The target is YoeB, a bacterial toxin that cleaves messenger RNA. Its binding site combines a helical face with nearby loops and a strand, and is rich in basic side chains.

Target sequence: MRLIFAANAWEDYLYWQKSDRKILNRINTLIKDIQRQPFEGIGKPEPLKHGLSGYWSRRITDEHRMVYKVEDDSILIAQLRYHY

Starting design, a 93-residue minibinder: LEEIKEAMKEKFGEEKFKDAVKSPDGMDLEIELVGKEDDKELKKMAESAYKFLLKIKDNGYKKGKYAYQIEESEDENGNPQKILTIYMDLEKQ

Predicted complex (target, then binder):
């Protein structure tokens, strides 16, 4: 399954890589868990609504969320910092 | 949190236990262990830690979900070791 970062999500990833090893490790763990099982697992996955319909969220921390969308053979990572 | 730290030290030993951290809202738990075991044994350790924590009644824990990650690292002498990080979802009562 392919992994695609939106431009802002890649900037978020690089921010965490520079800023906080533990948060980056959590993000990497969440990505692996999404690839294994996109809609169940760690981080309390939930579907989003309204303007983000078709996207899902998982908890990174109490302040930060991973927002992603699952397509046939791809996972699009849309956001890795802040709330949506 | 201190009960979790003591339980992990008792179960795995102080040489393996590095840290345990809860999110401020109490919904995420992270446990960090180190060791030189292979990945299969580290996976068993992660499952064992999860199951052990489910048995700690006084903290009001409910069934949760977990994941783990293994990183390559070095001990204080520069010899290879691994970091096992265990992530758990917690549920409030």
């Amino acid at each position: 399954m392919r992994l695609i970062f939106a431009a802002n999500a890649w900037e978020d990833y690089l921010y965490w890589q520079k800023s906080d090893r533990k948060i980056l490790n959590r993000i990497n763990t969440l990505i692996k868990d999404i690839q294994r099982q996109p809609f169940e697992g760690i981080g309390k996955p939930e579907p989003l609504k309204h303007g983000l319909s078709g996207y899902w969220s998982r908890r990174i921390t109490d302040e930060h969320r991973m927002v992603y969308k699952v397509e046939d053979d791809s996972i699009l990572i849309a956001q890795l910092r802040y709330h949506y | 949190l201190e009960e979790i730290k003591e339980a992990m030290k008792e179960k795995f030993g102080e040489e393996k236990f590095k840290d345990a951290v809860k999110s401020p809202d109490g919904m995420d738990l992270e446990i960090e262990l180190v060791g030189k075991e292979d990945d299969k044994e580290l996976k068993k350790m992660a499952e064992s830690a999860y199951k052990f924590l489910l048995k700690i009644k006084d903290n009001g824990y409910k069934k949760g979900k977990y994941a783990y990650q293994i990183e390559e690292s070095e001990d204080e002498n520069g010899n290879p070791q691994k970091i096992l990080t265990i992530y758990m979802d917690l549920e409030k009562q």

On the target, the site comprises helical residues R21, K22, N25, R26 and T29, strand residue R59, and loop residues E40 to K44 and T61 to E63. None of these binders has been made or assayed, so every structure and outcome is a prediction. Each variant is compared with the current lead, initially the starting design.

## Round 1: Y66F+Y87Q

Y66F+Y87Q ranks far worse than the starting design. Binder Y87, on strand 4, rests against target R26, T29 and I42, while Y66, on strand 3, only grazes I42. The variant has no reliable bound arrangement. Losing the ring at 87 seems more costly than losing the hydroxyl at 66, but this round cannot separate the two.

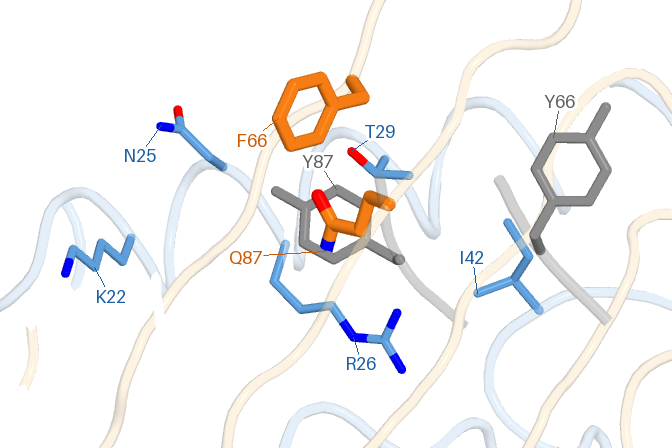
Y66F+Y87Q beside target K22, N25, R26, T29 and I42, with old side chains in gray, new ones in orange and target residues in blue. Each close-up shows one of several predicted models, with close polar atoms joined by dashes; the text goes by what most predictions agree on, which may be fewer bonds.

## Round 2: V21R+P24R

V21R+P24R is predicted to improve binding and becomes the current lead. In the binder's loop, P24 lay against target D62, whereas R24 forms a salt bridge with target E63. On strand 1, V21 hardly reached target K22; the new arginine packs against it despite their like charges. Binder Q69 also gains a hydrogen bond to target N25. Either change, or both, could account for the gain.

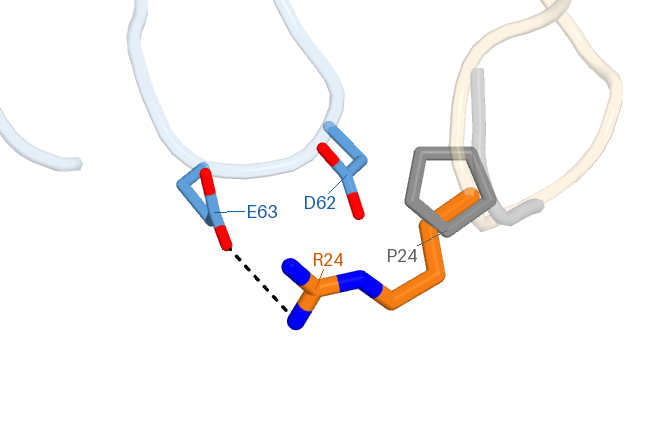
P24R with target D62 and E63.

## Round 3: K65E+D89E

With K65E+D89E, the modelled interaction gets much weaker. In the lead, K65 on strand 3 lies against target G41, and D89 on strand 4 touches target I42 and hydrogen-bonds to the backbone of G43 and K44. The variant cannot be placed with confidence. Removing the lysine or lengthening the acid could each upset the fit to this target loop.

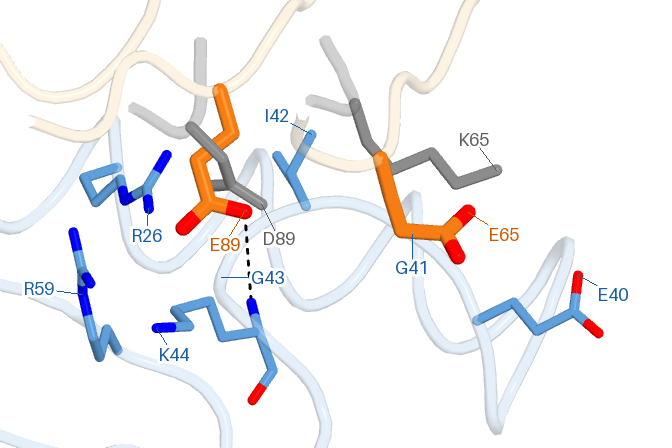
K65E+D89E with target R26, R59 and the loop from E40 to K44.

## Round 4: Y87Q

Y87Q alone is predicted to impair binding severely. The binder's tyrosine spans target R26, T29 and I42, and with glutamine no dependable complex emerges. A broad aromatic ring probably covers this patch between helix and loop as a flexible amide cannot. The result suggests that Y87Q was enough to cause the loss in round 1.

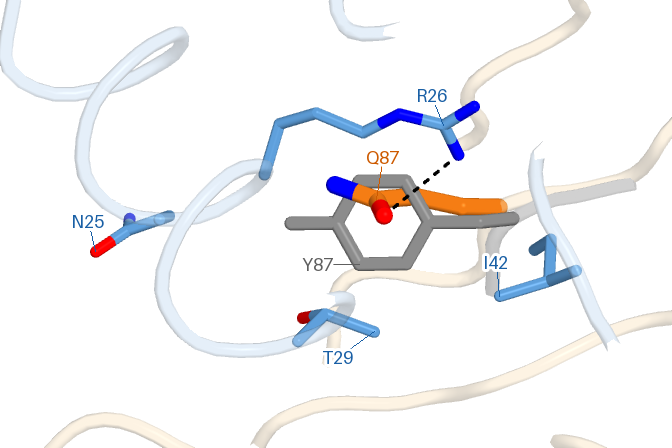
Y87Q with target N25, R26, T29 and I42.

## Round 5: R21E

The binder change R21E ranks far below the current lead. Glutamate replaces the like-charge packing against target K22 with a salt bridge, which looks favorable and does not explain the result. Elsewhere, binder D28 gains a salt bridge with target K44, but binder D25 loses its packing on target D62, and binder M27 comes off K44 and R59. Those losses may outweigh the new charge pairs.

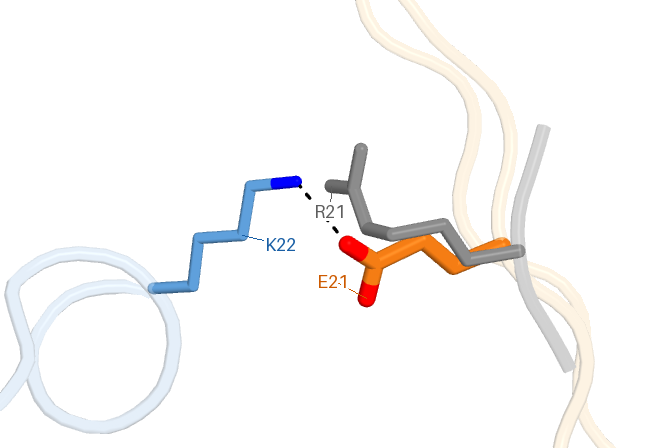
Binder R21E with target K22.

## Round 6: K65D

K65D makes the modelled interaction much weaker. The binder's lysine lay along target G41, and the aspartate variant finds no convincing placement. Position 65 is therefore sensitive even with D89 intact. Aspartate is both shorter and opposite in charge, so the missing feature could be lysine's reach, its positive tip or both.

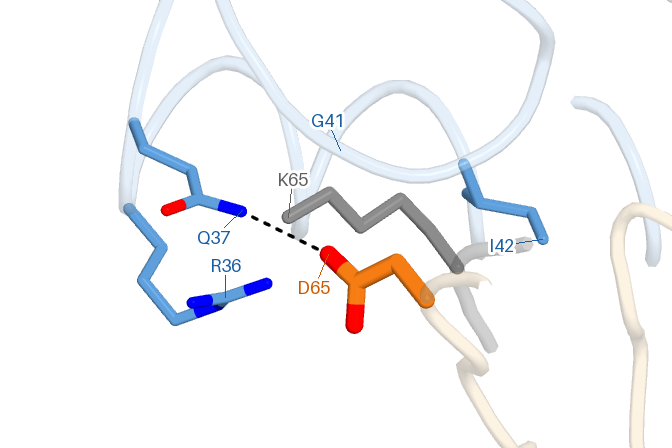
K65D with target R36, Q37, G41 and I42.

## Round 7: F52E

F52E ranks better and joins V21R+P24R in the current lead. Position 52 sits on binder helix 2, where neither residue keeps a steady contact with the target. Binder D89 gains packing against target K44, while binder Q69 loses its hydrogen bond to target N25. These contacts do not clearly explain the gain, though extra negative charge might suit a basic site from a distance.

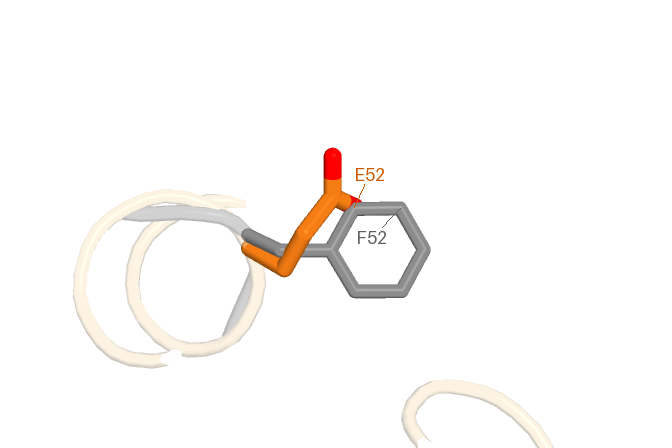
F52E, with no target residue near enough to be drawn.

## Round 8: L90D

L90D is predicted to impair binding greatly. Binder L90, on strand 4, hydrogen-bonds to target K44 through its backbone, and the variant yields no trustworthy bound model. Aspartate has the same backbone groups, so the effect is probably indirect. Its charge or its low preference for strands may unsettle this segment.

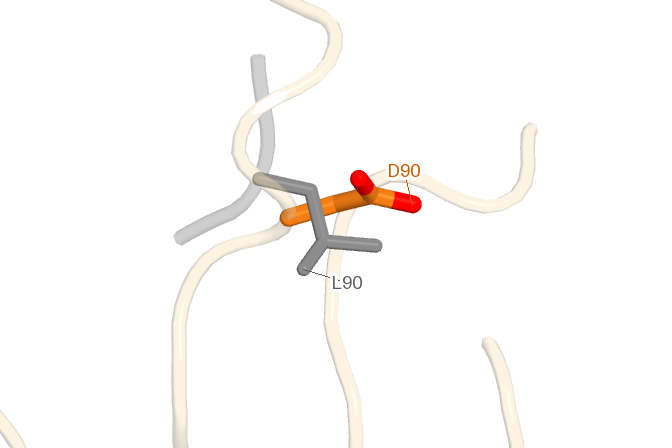
L90D, with no target residue within drawing range.

## Round 9: M27T

M27T ranks far worse than the current lead. The methionine, in the binder's loop, lies against target K44 and R59; threonine instead makes backbone and side-chain hydrogen bonds to K44. Binder D19 gains a salt bridge with target K22, and binder R24 gains contact with target D62.

However, binder D28 loses its salt bridge with target R26, and binder D25 and Y87 lose their packing on D62 and I42, respectively. A long, flexible nonpolar side chain appears to support this region better than a short polar one.

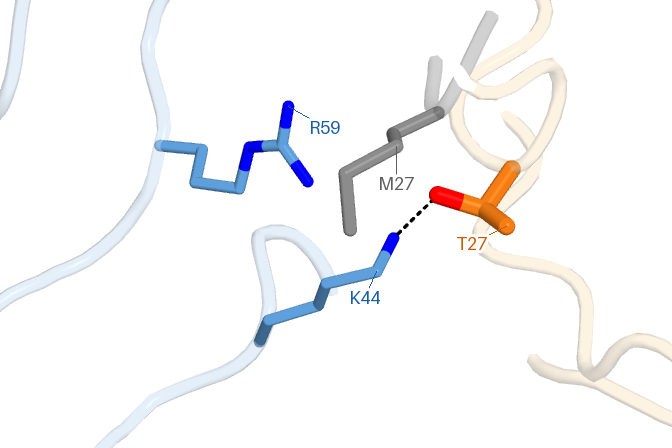
M27T with target K44 and R59.

## Round 10: R21E+D28E

The modelled interaction gets much weaker with R21E+D28E. Binder E21 again pairs with target K22. On strand 2, E28 keeps the aspartate's salt bridges with target R26 and R59 and adds packing on R59, but comes close to the negative charge of target D62.

Binder D25 loses its hold on R59 and D62, and M27 leaves R59, while binder D19 and R24 gain the same contacts as in round 9. The longer acid may crowd its neighbours, but R21E already caused a large loss alone, so the effect of D28E is unresolved.

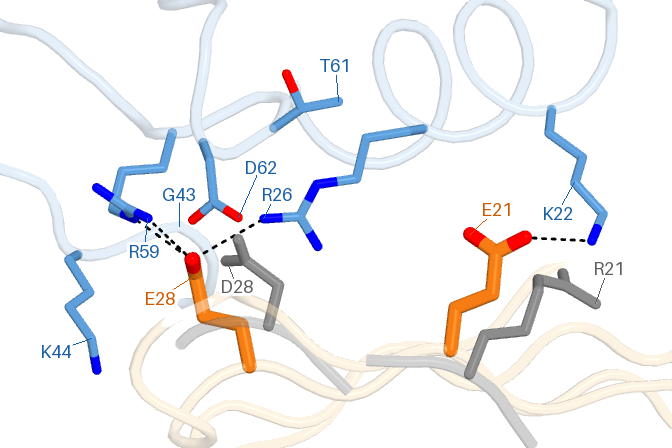
R21E+D28E with target residues including K22, R26, R59 and D62.

## Round 11: D25N

D25N is predicted to impair binding sharply. The aspartate in the binder's loop forms a salt bridge with target R59 and rests against D62. Asparagine keeps that packing and adds hydrogen bonds to D62, but gives up the salt bridge. The binder shifts, and its D89 packing and L90 backbone bond to target K44 disappear. Because the two side chains are similar in size, charge is the likely difference.

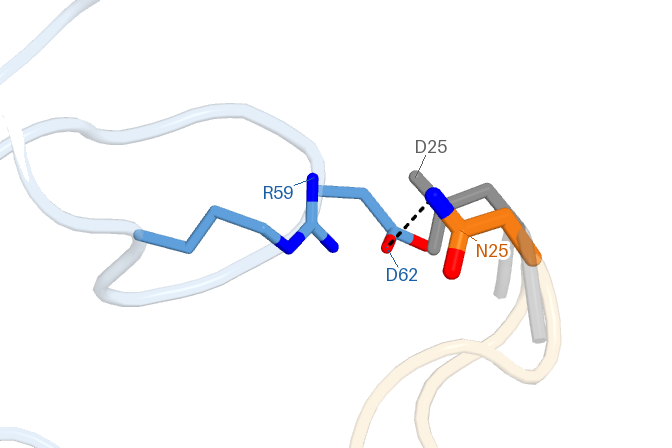
D25N with target R59 and D62.

## Round 12: M88I

With M88I the modelled interaction gets stronger, and the change is carried into the current lead. On binder strand 4, methionine and isoleucine both only brush target I42, so the contacts offer no explanation. Beta-branched residues generally favor strands, and isoleucine may steady the segment that presents Y87 and D89.

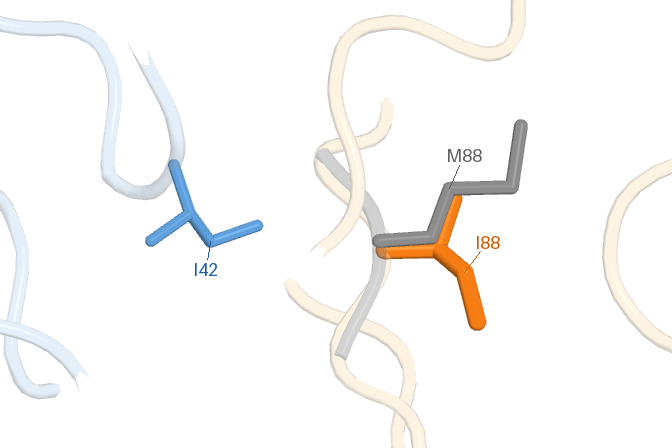
M88I with target I42.

## Round 13: K65M

K65M ranks far worse. In the current lead, binder K65 forms a salt bridge with target E40 as well as lying against G41. Methionine keeps much of the length without the charge, and the variant has no reliable placement. Together with K65D, this suggests that lysine's positive tip matters and that a long side chain alone is insufficient.

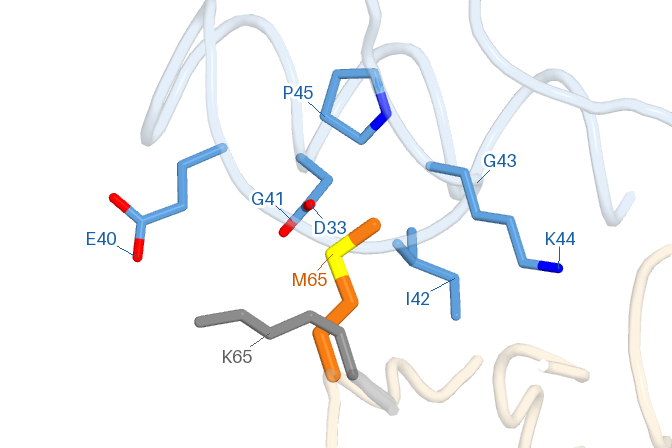
K65M, overlaid on the lead's pose, with target D33 and E40 to P45.

## Round 14: S23R+D89N

S23R+D89N is predicted to impair binding heavily. Binder S23, in the loop, only skims target R59 and D62, while binder D89 packs against I42 and K44 and bonds to the backbone of G43 and K44. No credible complex is obtained for the variant. Arginine might crowd or repel R59, and asparagine might accept backbone hydrogen bonds less well, but neither change is isolated.

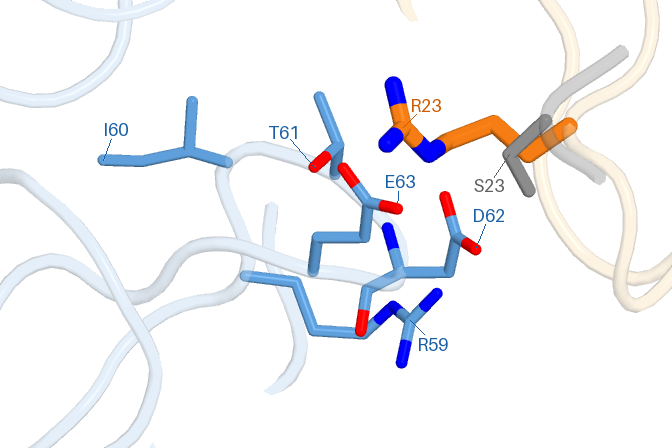
S23R, overlaid on the lead's pose, with target R59 to E63.

## Round 15: Q69D

Q69D ranks worse than the current lead. On binder strand 3, glutamine lies against target N25 and hydrogen-bonds to T29. Aspartate trades these contacts for a salt bridge with target K32. The longer, neutral amide seems to fit this helical face better, even though the acid finds a charged partner.

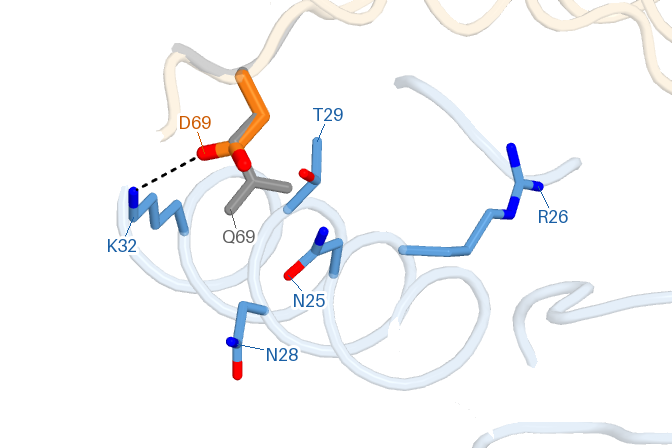
Q69D with target N25, R26, N28, T29 and K32.

## Round 16: D28W

D28W leaves the modelled interaction much weaker. Binder D28 bridges target R26 and R59, whereas tryptophan packs against R26 and T61, and the binder moves. Its R24, D25 and D89 find new partners in target D20, the D62 backbone and R26, respectively. Meanwhile D25 loses its salt bridge with R59, and binder R21 and Q69 come away from target K22 and N25. Both added bulk and lost charge probably contribute.

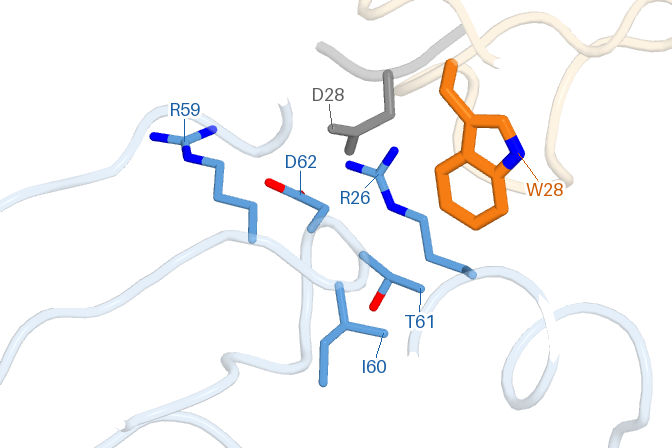
D28W with target R26 and R59 to D62.

## The best-ranked design

The best design carries V21R+P24R+F52E+M88I. It ranks far better than the start, and its interface is predicted with confidence.

Final sequence: LEEIKEAMKEKFGEEKFKDARKSRDGMDLEIELVGKEDDKELKKMAESAYKELLKIKDNGYKKGKYAYQIEESEDENGNPQKILTIYIDLEKQ

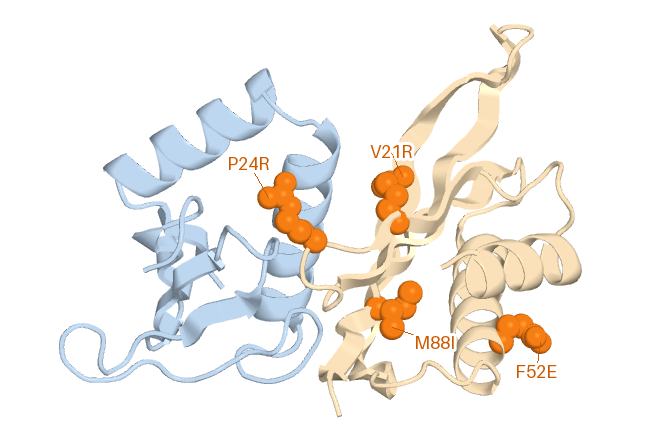
The whole final complex, with the target in pale blue, the binder in pale orange and side chains that differ from the start as orange spheres.

## What YoeB wants from a binder

Around target R26 and R59, the predictions favor acids on the binder: D25 pairs with R59 and D28 with both arginines, while the flexible, nonpolar M27 lies against R59. Along the target helix, they favor an aromatic ring at binder position 87, covering R26, T29 and nearby I42, and a neutral amide at 69. Binder E71 meets target R21 and N25, and binder A67 meets I42, though neither was varied.

At the target loop from E40 to K44, the favored binder has a positive lysine at 65 and leucine at 90. Its D89 hydrogen-bonds to that loop's backbone, but was only changed alongside other residues. The paired arginines at binder positions 21 and 24, glutamate at 52 and isoleucine at 88 also rank well. Their benefit may be partly indirect, since even the salt bridge from R24 to target E63 is not a steady feature of the final model.

The predictions argue against removing the charge at binder positions 25, 28 or 65, replacing M27, Y87 or L90 with smaller polar residues, and placing an acid at 21 or 69. On this target, they favor preserving the existing packing and charge pairs over gaining a salt bridge or hydrogen bond at their expense.